User: The target is a type II toxin-antitoxin system RelE/ParE family toxin from Actinomycetes.

Target sequence: MSDQSYRIEVSGSAMRALSRLPEKMADAVLRFLDGPLTENPMRVTKPLGAELDSMRSGYVGIAYRVLVRIDEDKRVVQVMRIAHRADAYRPF

Starting nanobody, numbered sequentially: EVQLVESGGGLVQAGGFLRLSCELRGSALSGNAMAWFRQAPGKEREFVAGMISSNLVFEFVKGRFTISRDNAKSTVYLQMSSLKPEDTAIYFCARSNTLYINRNGAGYAYWGRGTQVTVSS

Backbone model:
Amino acid sequence: MSDQSYRIEVSGSAMRALSRLPEKMADAVLRFLDGPLTENPMRVTKPLGAELDSMRSGYVGIAYRVLVRIDEDKRVVQVMRIAHRADAYRPF
Amino acid sequence: EVQLVESGGGLVQAGGFLRLSCELRGSALSGNAMAWFRQAPGKEREFVAGMISSNLVFEFVKGRFTISRDNAKSTVYLQMSSLKPEDTAIYFCARSNTLYINRNGAGYAYWGRGTQVTVSS
Repeated sequence: MSDQSYRIEVSGSAMRALSRLPEKMADAVLRFLDGPLTENPMRVTKPLGAELDSMRSGYVGIAYRVLVRIDEDKRVVQVMRIAHRADAYRPF
Repeated sequence: EVQLVESGGGLVQAGGFLRLSCELRGSALSGNAMAWFRQAPGKEREFVAGMISSNLVFEFVKGRFTISRDNAKSTVYLQMSSLKPEDTAIYFCARSNTLYINRNGAGYAYWGRGTQVTVSS
């Protein structure tokens, strides 16, 4: 039977960050969000620890990270942060 | 000719809910970005929600407004809950020529005439 995709909900702060990226990088992030992340978010993200232990990180290229919370029961992924790896893991 | 027709607005008491509809005529919804904006009297137009696909959504009224679509009806919806008087505004539907969602209203080729939402205290 077919798998159901996850609904990807982008927070306001993540949307603002996305709008500031170079066009090619913004496009790469959007393709990740609308493809691999919707298809299997657990497989394409890694769990985080410490202050970020409720979240997971996805990689877009070498330099960028997408921090998410995943609700398996509702099949919803909340995109909380899109940032350069140098800044991505700061506390909320 | 591409047209966007909003409906579902009205007067509602605070704490209530409404579902706005935006019917796209003259084209399929396809992959183009769709968005809802609102404008209250004396204020600038502001982004409310958008979607690039059935699964990728951008929602700015945290936890209260949900965007969705029905491709068979060529219609995009805005489900509004826990409405507050500050949600009072004209709500506009917009369609982009691209896959990008833009908060400032740039890049949307088509706009509806809007539907009034009034929330009384």

All structures and binding effects here are computed estimates that no experiment has tested.

What does V57L do?

Model: Val57, in the binder's CDR2, rests against target Arg7 and Glu9 and forms backbone hydrogen bonds with Ile8 and Val10. The variant comes out behind in the prediction. Leucine keeps the backbone pairing but loses Glu9, while binder Glu59 and Ile67 lose their bonds to Arg7. Its longer side chain probably crowds this target strand.

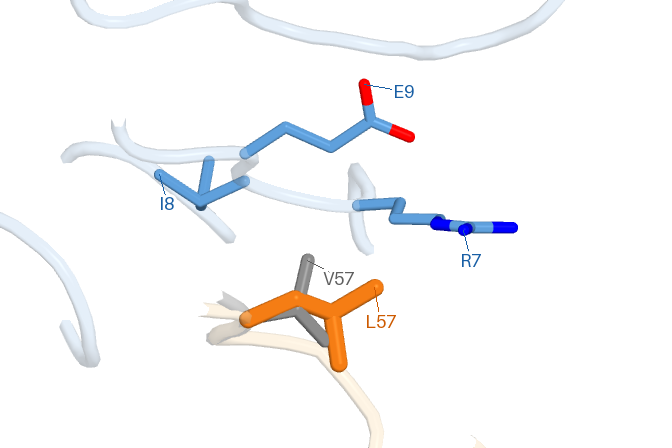
V57L beside target Arg7, Ile8 and Glu9, with the old side chain gray, the new one orange and target residues blue. Here and below, any dashes link polar atoms that lie close in one sampled model; the discussion ignores those that don't recur across predictions.

User: What about F58P?

Model: Phe58, also in CDR2, nestles against target Val10, Met15 and Leu18. Proline ranks far lower, with no reliable binding arrangement. Losing the aromatic ring likely empties a hydrophobic patch, and proline may also distort the backbone.

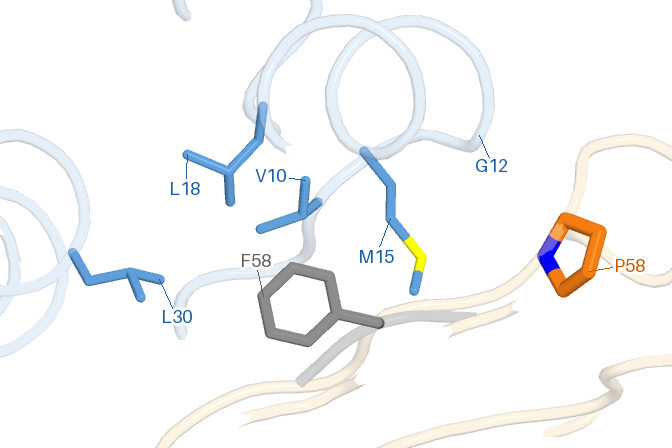
F58P laid onto the parent's pose, near target Val10, Gly12, Met15, Leu18 and Leu30.

User: And V57N?

Model: This replaces the valine lying against target Arg7 and Glu9. The variant falls far behind, and the model cannot place it confidently. Valine's beta-branched shape favors an extended strand, which asparagine and leucine may both support less well.

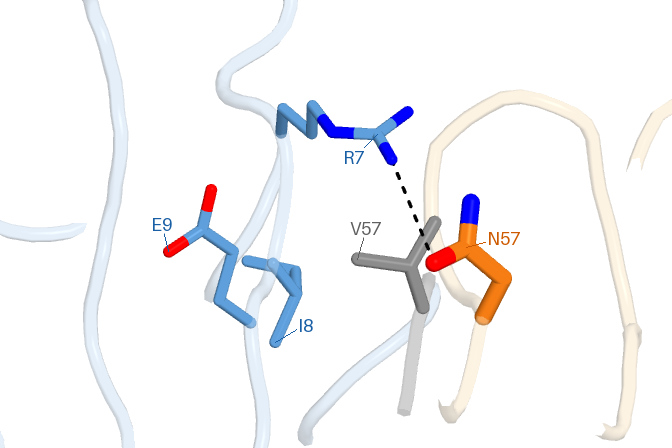
V57N with target Arg7, Ile8 and Glu9.

User: How does F58G fare?

Model: It removes the ring contacting target Val10, Met15 and Leu18, and ranks much lower. No dependable complex emerges, plausibly because glycine leaves those nonpolar residues uncovered.

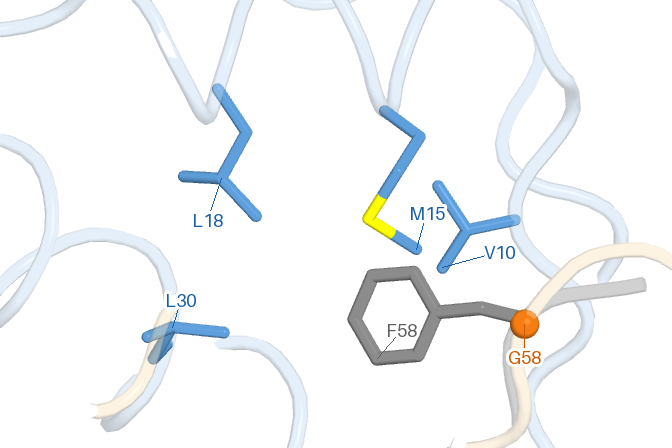
F58G with target Val10, Met15, Leu18 and Leu30.

User: What happens with F58V?

Model: Valine replaces the same ring on the same patch and comes out far behind, its placement uncertain. Being hydrophobic is apparently not enough: all three substitutions suggest a need for phenylalanine's size.

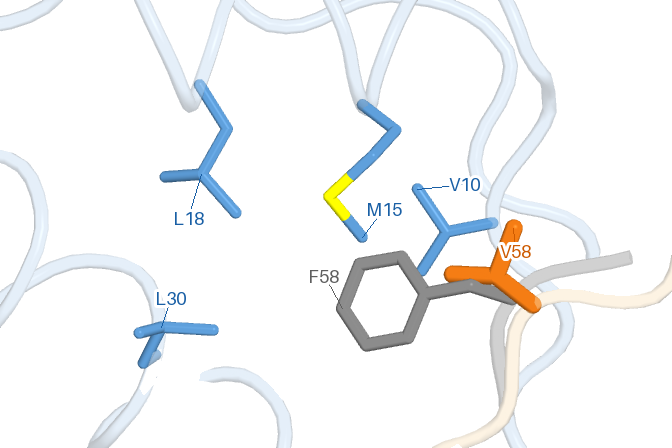
F58V amid target Val10, Met15, Leu18 and Leu30.

User: And S53Y?

Model: Ser53 in CDR2 hydrogen-bonds to target Asp34. With tyrosine, the design ranks far lower and has no trustworthy pose. The bulky ring may not fit where serine's small hydroxyl meets the carboxylate.

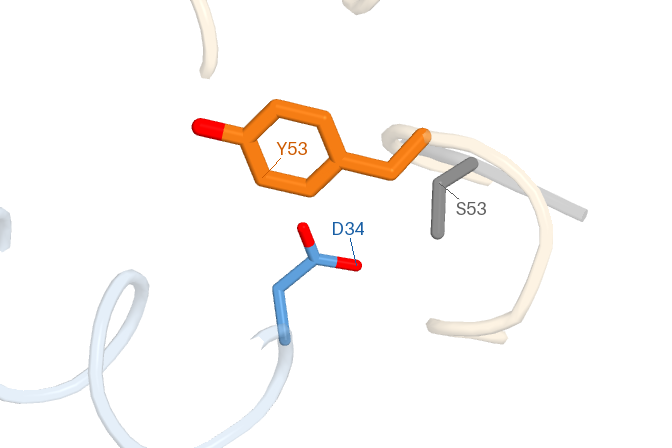
S53Y beside target Asp34.

User: What does R103S change?

Model: Arg103 in CDR3 touches target Met15 but sits near the similarly charged Arg16. This variant comes out ahead in the prediction and becomes the parent. Serine keeps the Met15 contact, so the gain probably comes from relieving repulsion.

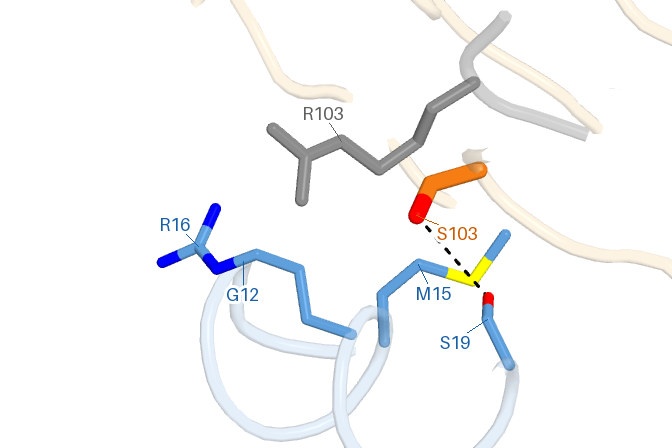
R103S near target Gly12, Met15, Arg16 and Ser19.

User: How about I52D?

Model: Ile52 in CDR2 leans on target Leu30. Aspartate drops the variant far behind, without a credible docked structure. A charge likely suits that leucine poorly and may also repel target Asp34.

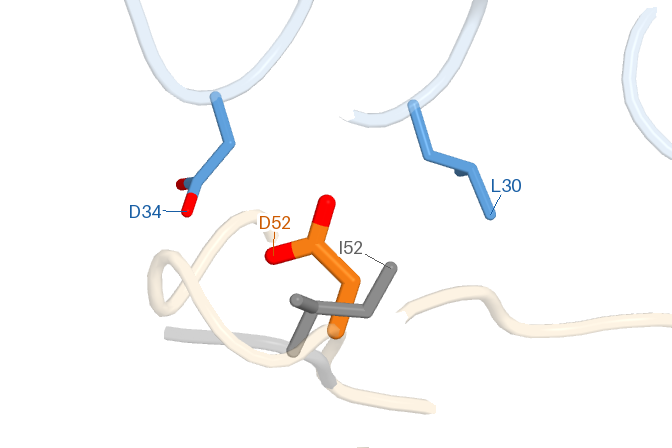
I52D laid onto the parent's pose, with target Leu30 and Asp34.

User: And Y100R?

Model: In the current parent, CDR3's Tyr100 lies against target Glu23 and Ala26. Arginine ranks higher and is carried forward. It still touches Glu23 and adds salt bridges to Glu23 and Asp27, suggesting that positive charge complements this acidic stretch of helix.

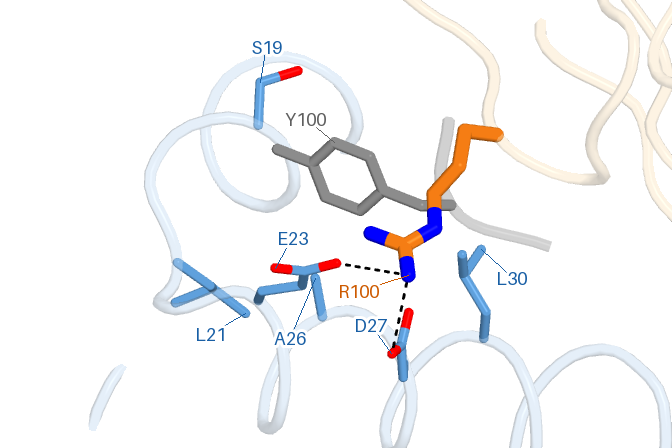
Y100R with target Ser19, Leu21, Glu23, Ala26, Asp27 and Leu30.

User: What does V57L do in this parent?

Model: Val57 still contacts target Arg7 and Glu9 and pairs with Ile8 and Val10. Leucine now comes out far behind. The backbone pairing survives, but the Glu9 contact and the bonds from binder Glu59 and Ile67 to Arg7 disappear again. Binder Arg100 also loses its salt bridge to Asp27, so a local misfit may shift the wider interface.

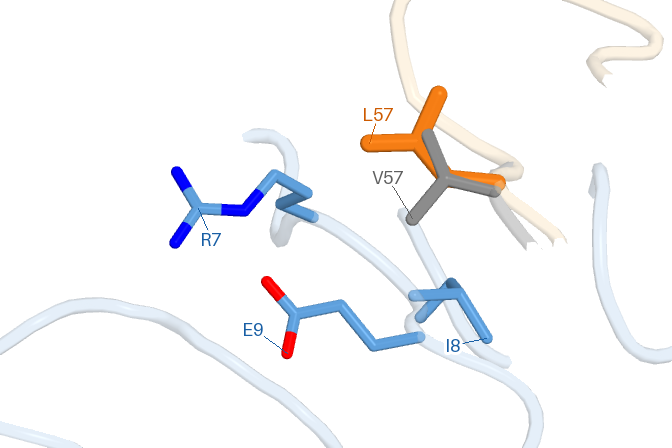
V57L alongside target Arg7, Ile8 and Glu9.

User: What about E59Y?

Model: Binder Glu59 forms a salt bridge with target Arg7, though it lies close to the negative Glu9. The variant ranks about level, and the parent stays. Tyr59 rests on Glu9 and makes backbone hydrogen bonds with Val10 and Gly12. These contacts and reduced repulsion may offset the lost salt bridge.

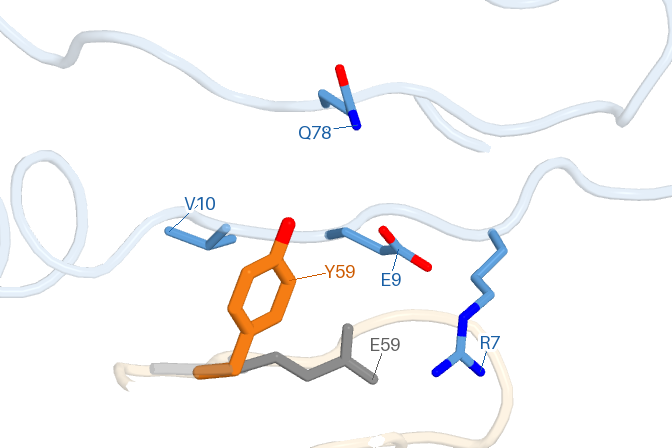
E59Y with target Arg7, Glu9, Val10 and Gln78.

User: And R100S?

Model: Binder Arg100 pairs its charge with target Glu23 and Asp27. Serine comes out behind in the prediction. It makes no lasting contact with the target, presumably being too short, and it lacks the complementary charge.

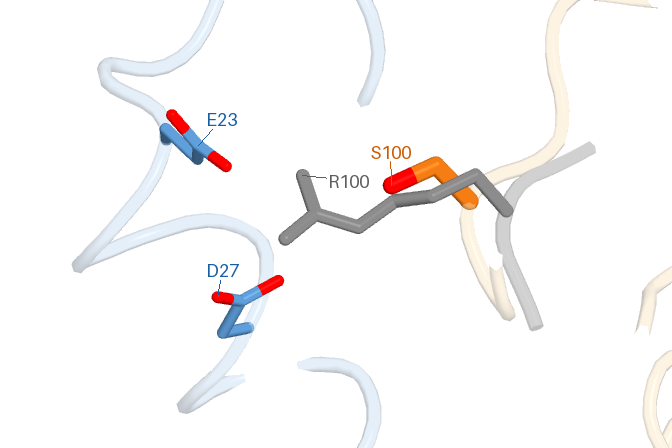
R100S near target Glu23 and Asp27.

User: How does N102S compare?

Model: Asn102 in CDR3 only grazes target Met15. The ranking is essentially unchanged, so asparagine stays. Serine brushes Met15 just as lightly, suggesting that neither contributes much.

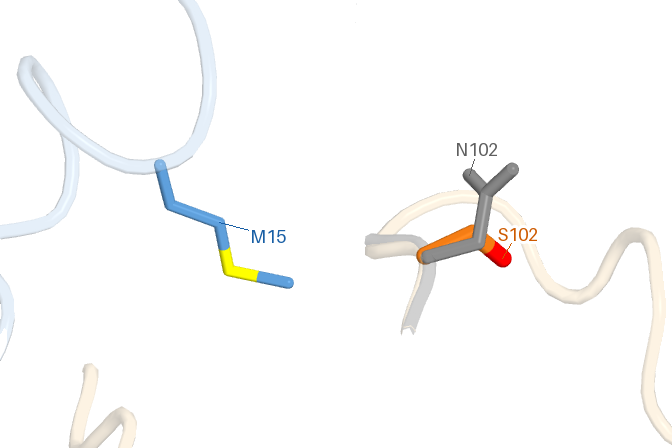
N102S beside target Met15.

User: What happens with L99R?

Model: Leu99 in CDR3 makes only glancing contact with target Leu30. The variant ranks higher and becomes the parent. Arg99 settles against Leu30, despite the positive target Arg31 nearby. Binder Arg100 gives up its Asp27 salt bridge, but gains contact with Ala26 and a hydrogen bond to Leu21's backbone. Closer packing and this rearrangement may together explain the gain.

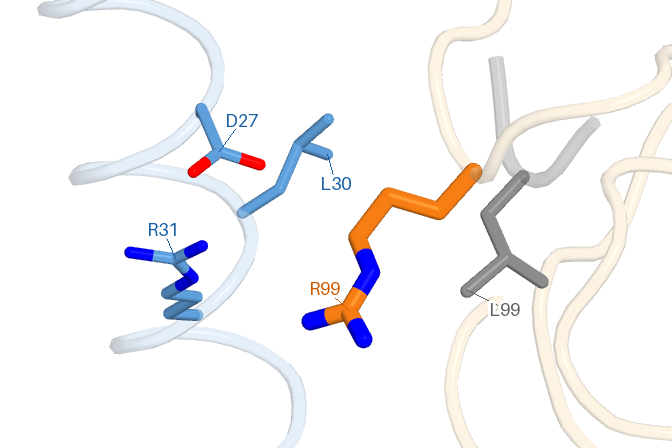
L99R with target Asp27, Leu30 and Arg31.

User: And R99M?

Model: Binder Arg99 lies on target Leu30, close to Arg31's like charge. Methionine comes out roughly even, leaving arginine in place. It packs against both Leu30 and Arg31, so a long, flexible side chain seems to matter more than charge.

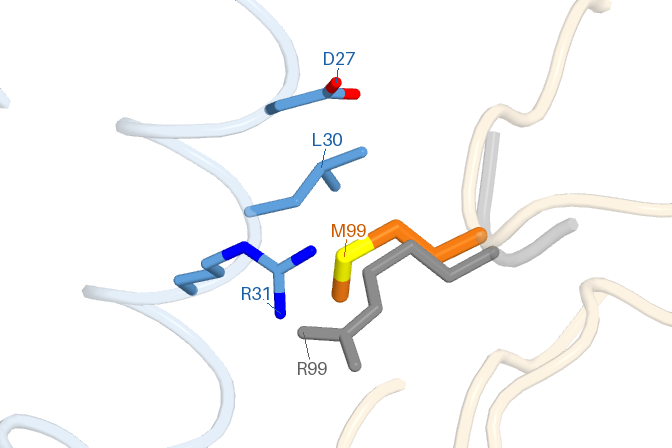
R99M near target Asp27, Leu30 and Arg31.

User: What about I52F?

Model: Binder Ile52 contacts target Leu30. Phenylalanine ranks lower. It touches both Leu30 and Asp34, but binder Arg100 loses its hold on Leu21 and Ala26. The larger ring may nudge the binder out of position.

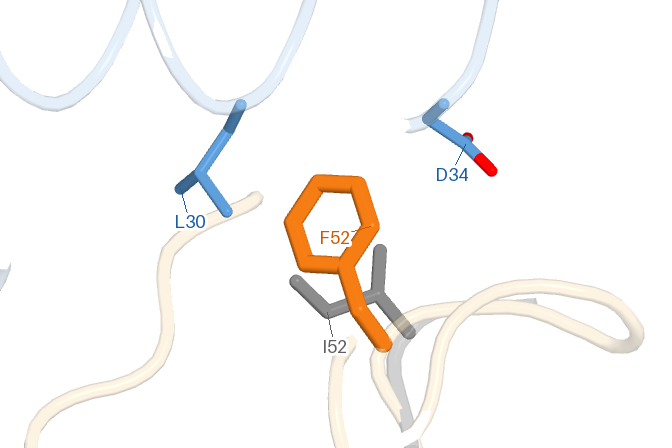
I52F with target Leu30 and Asp34.

User: Which design is best overall, and what does this target want?

Model: The best carries L99R+Y100R+R103S, all in CDR3. It comes out far ahead of the start in the prediction, with a confidently modeled interface.

Final sequence: EVQLVESGGGLVQAGGFLRLSCELRGSALSGNAMAWFRQAPGKEREFVAGMISSNLVFEFVKGRFTISRDNAKSTVYLQMSSLKPEDTAIYFCARSNTRRINSNGAGYAYWGRGTQVTVSS

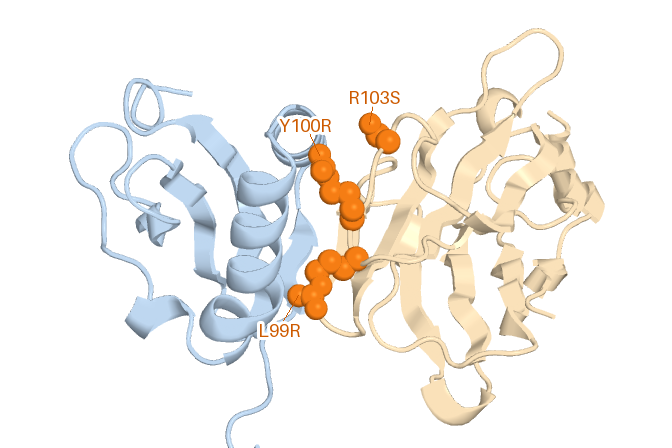
The final complex, with the target pale blue, the binder pale orange and side chains that differ from the start as orange spheres.

The predictions favor preserving CDR2, where the backbones of Asn55 and Val57 pair with the target strand at Ile8 and Val10. Position 57 does best with compact, beta-branched valine, and 58 with a large aromatic ring against Val10, Met15 and Leu18. Position 52 suits a medium-sized hydrophobic residue against Leu30, and 53 a small hydrogen-bond donor facing Asp34. Binder Phe47, Leu56, Phe60 and Ile101 add nonpolar contacts, though none is varied here.

In CDR3, the models prefer a long, flexible side chain at 99 reaching target Leu30, arginine at 100 along the stretch from Leu21 to Asp27, and a small neutral residue at 103 near Arg16. Positions 59 and 102 tolerate the substitutions tried. The predictions argue against leucine or asparagine at 57, shrinking 58, bulk at 53, negative charge or an aromatic ring at 52, shortening 100, and positive charge facing target Arg16.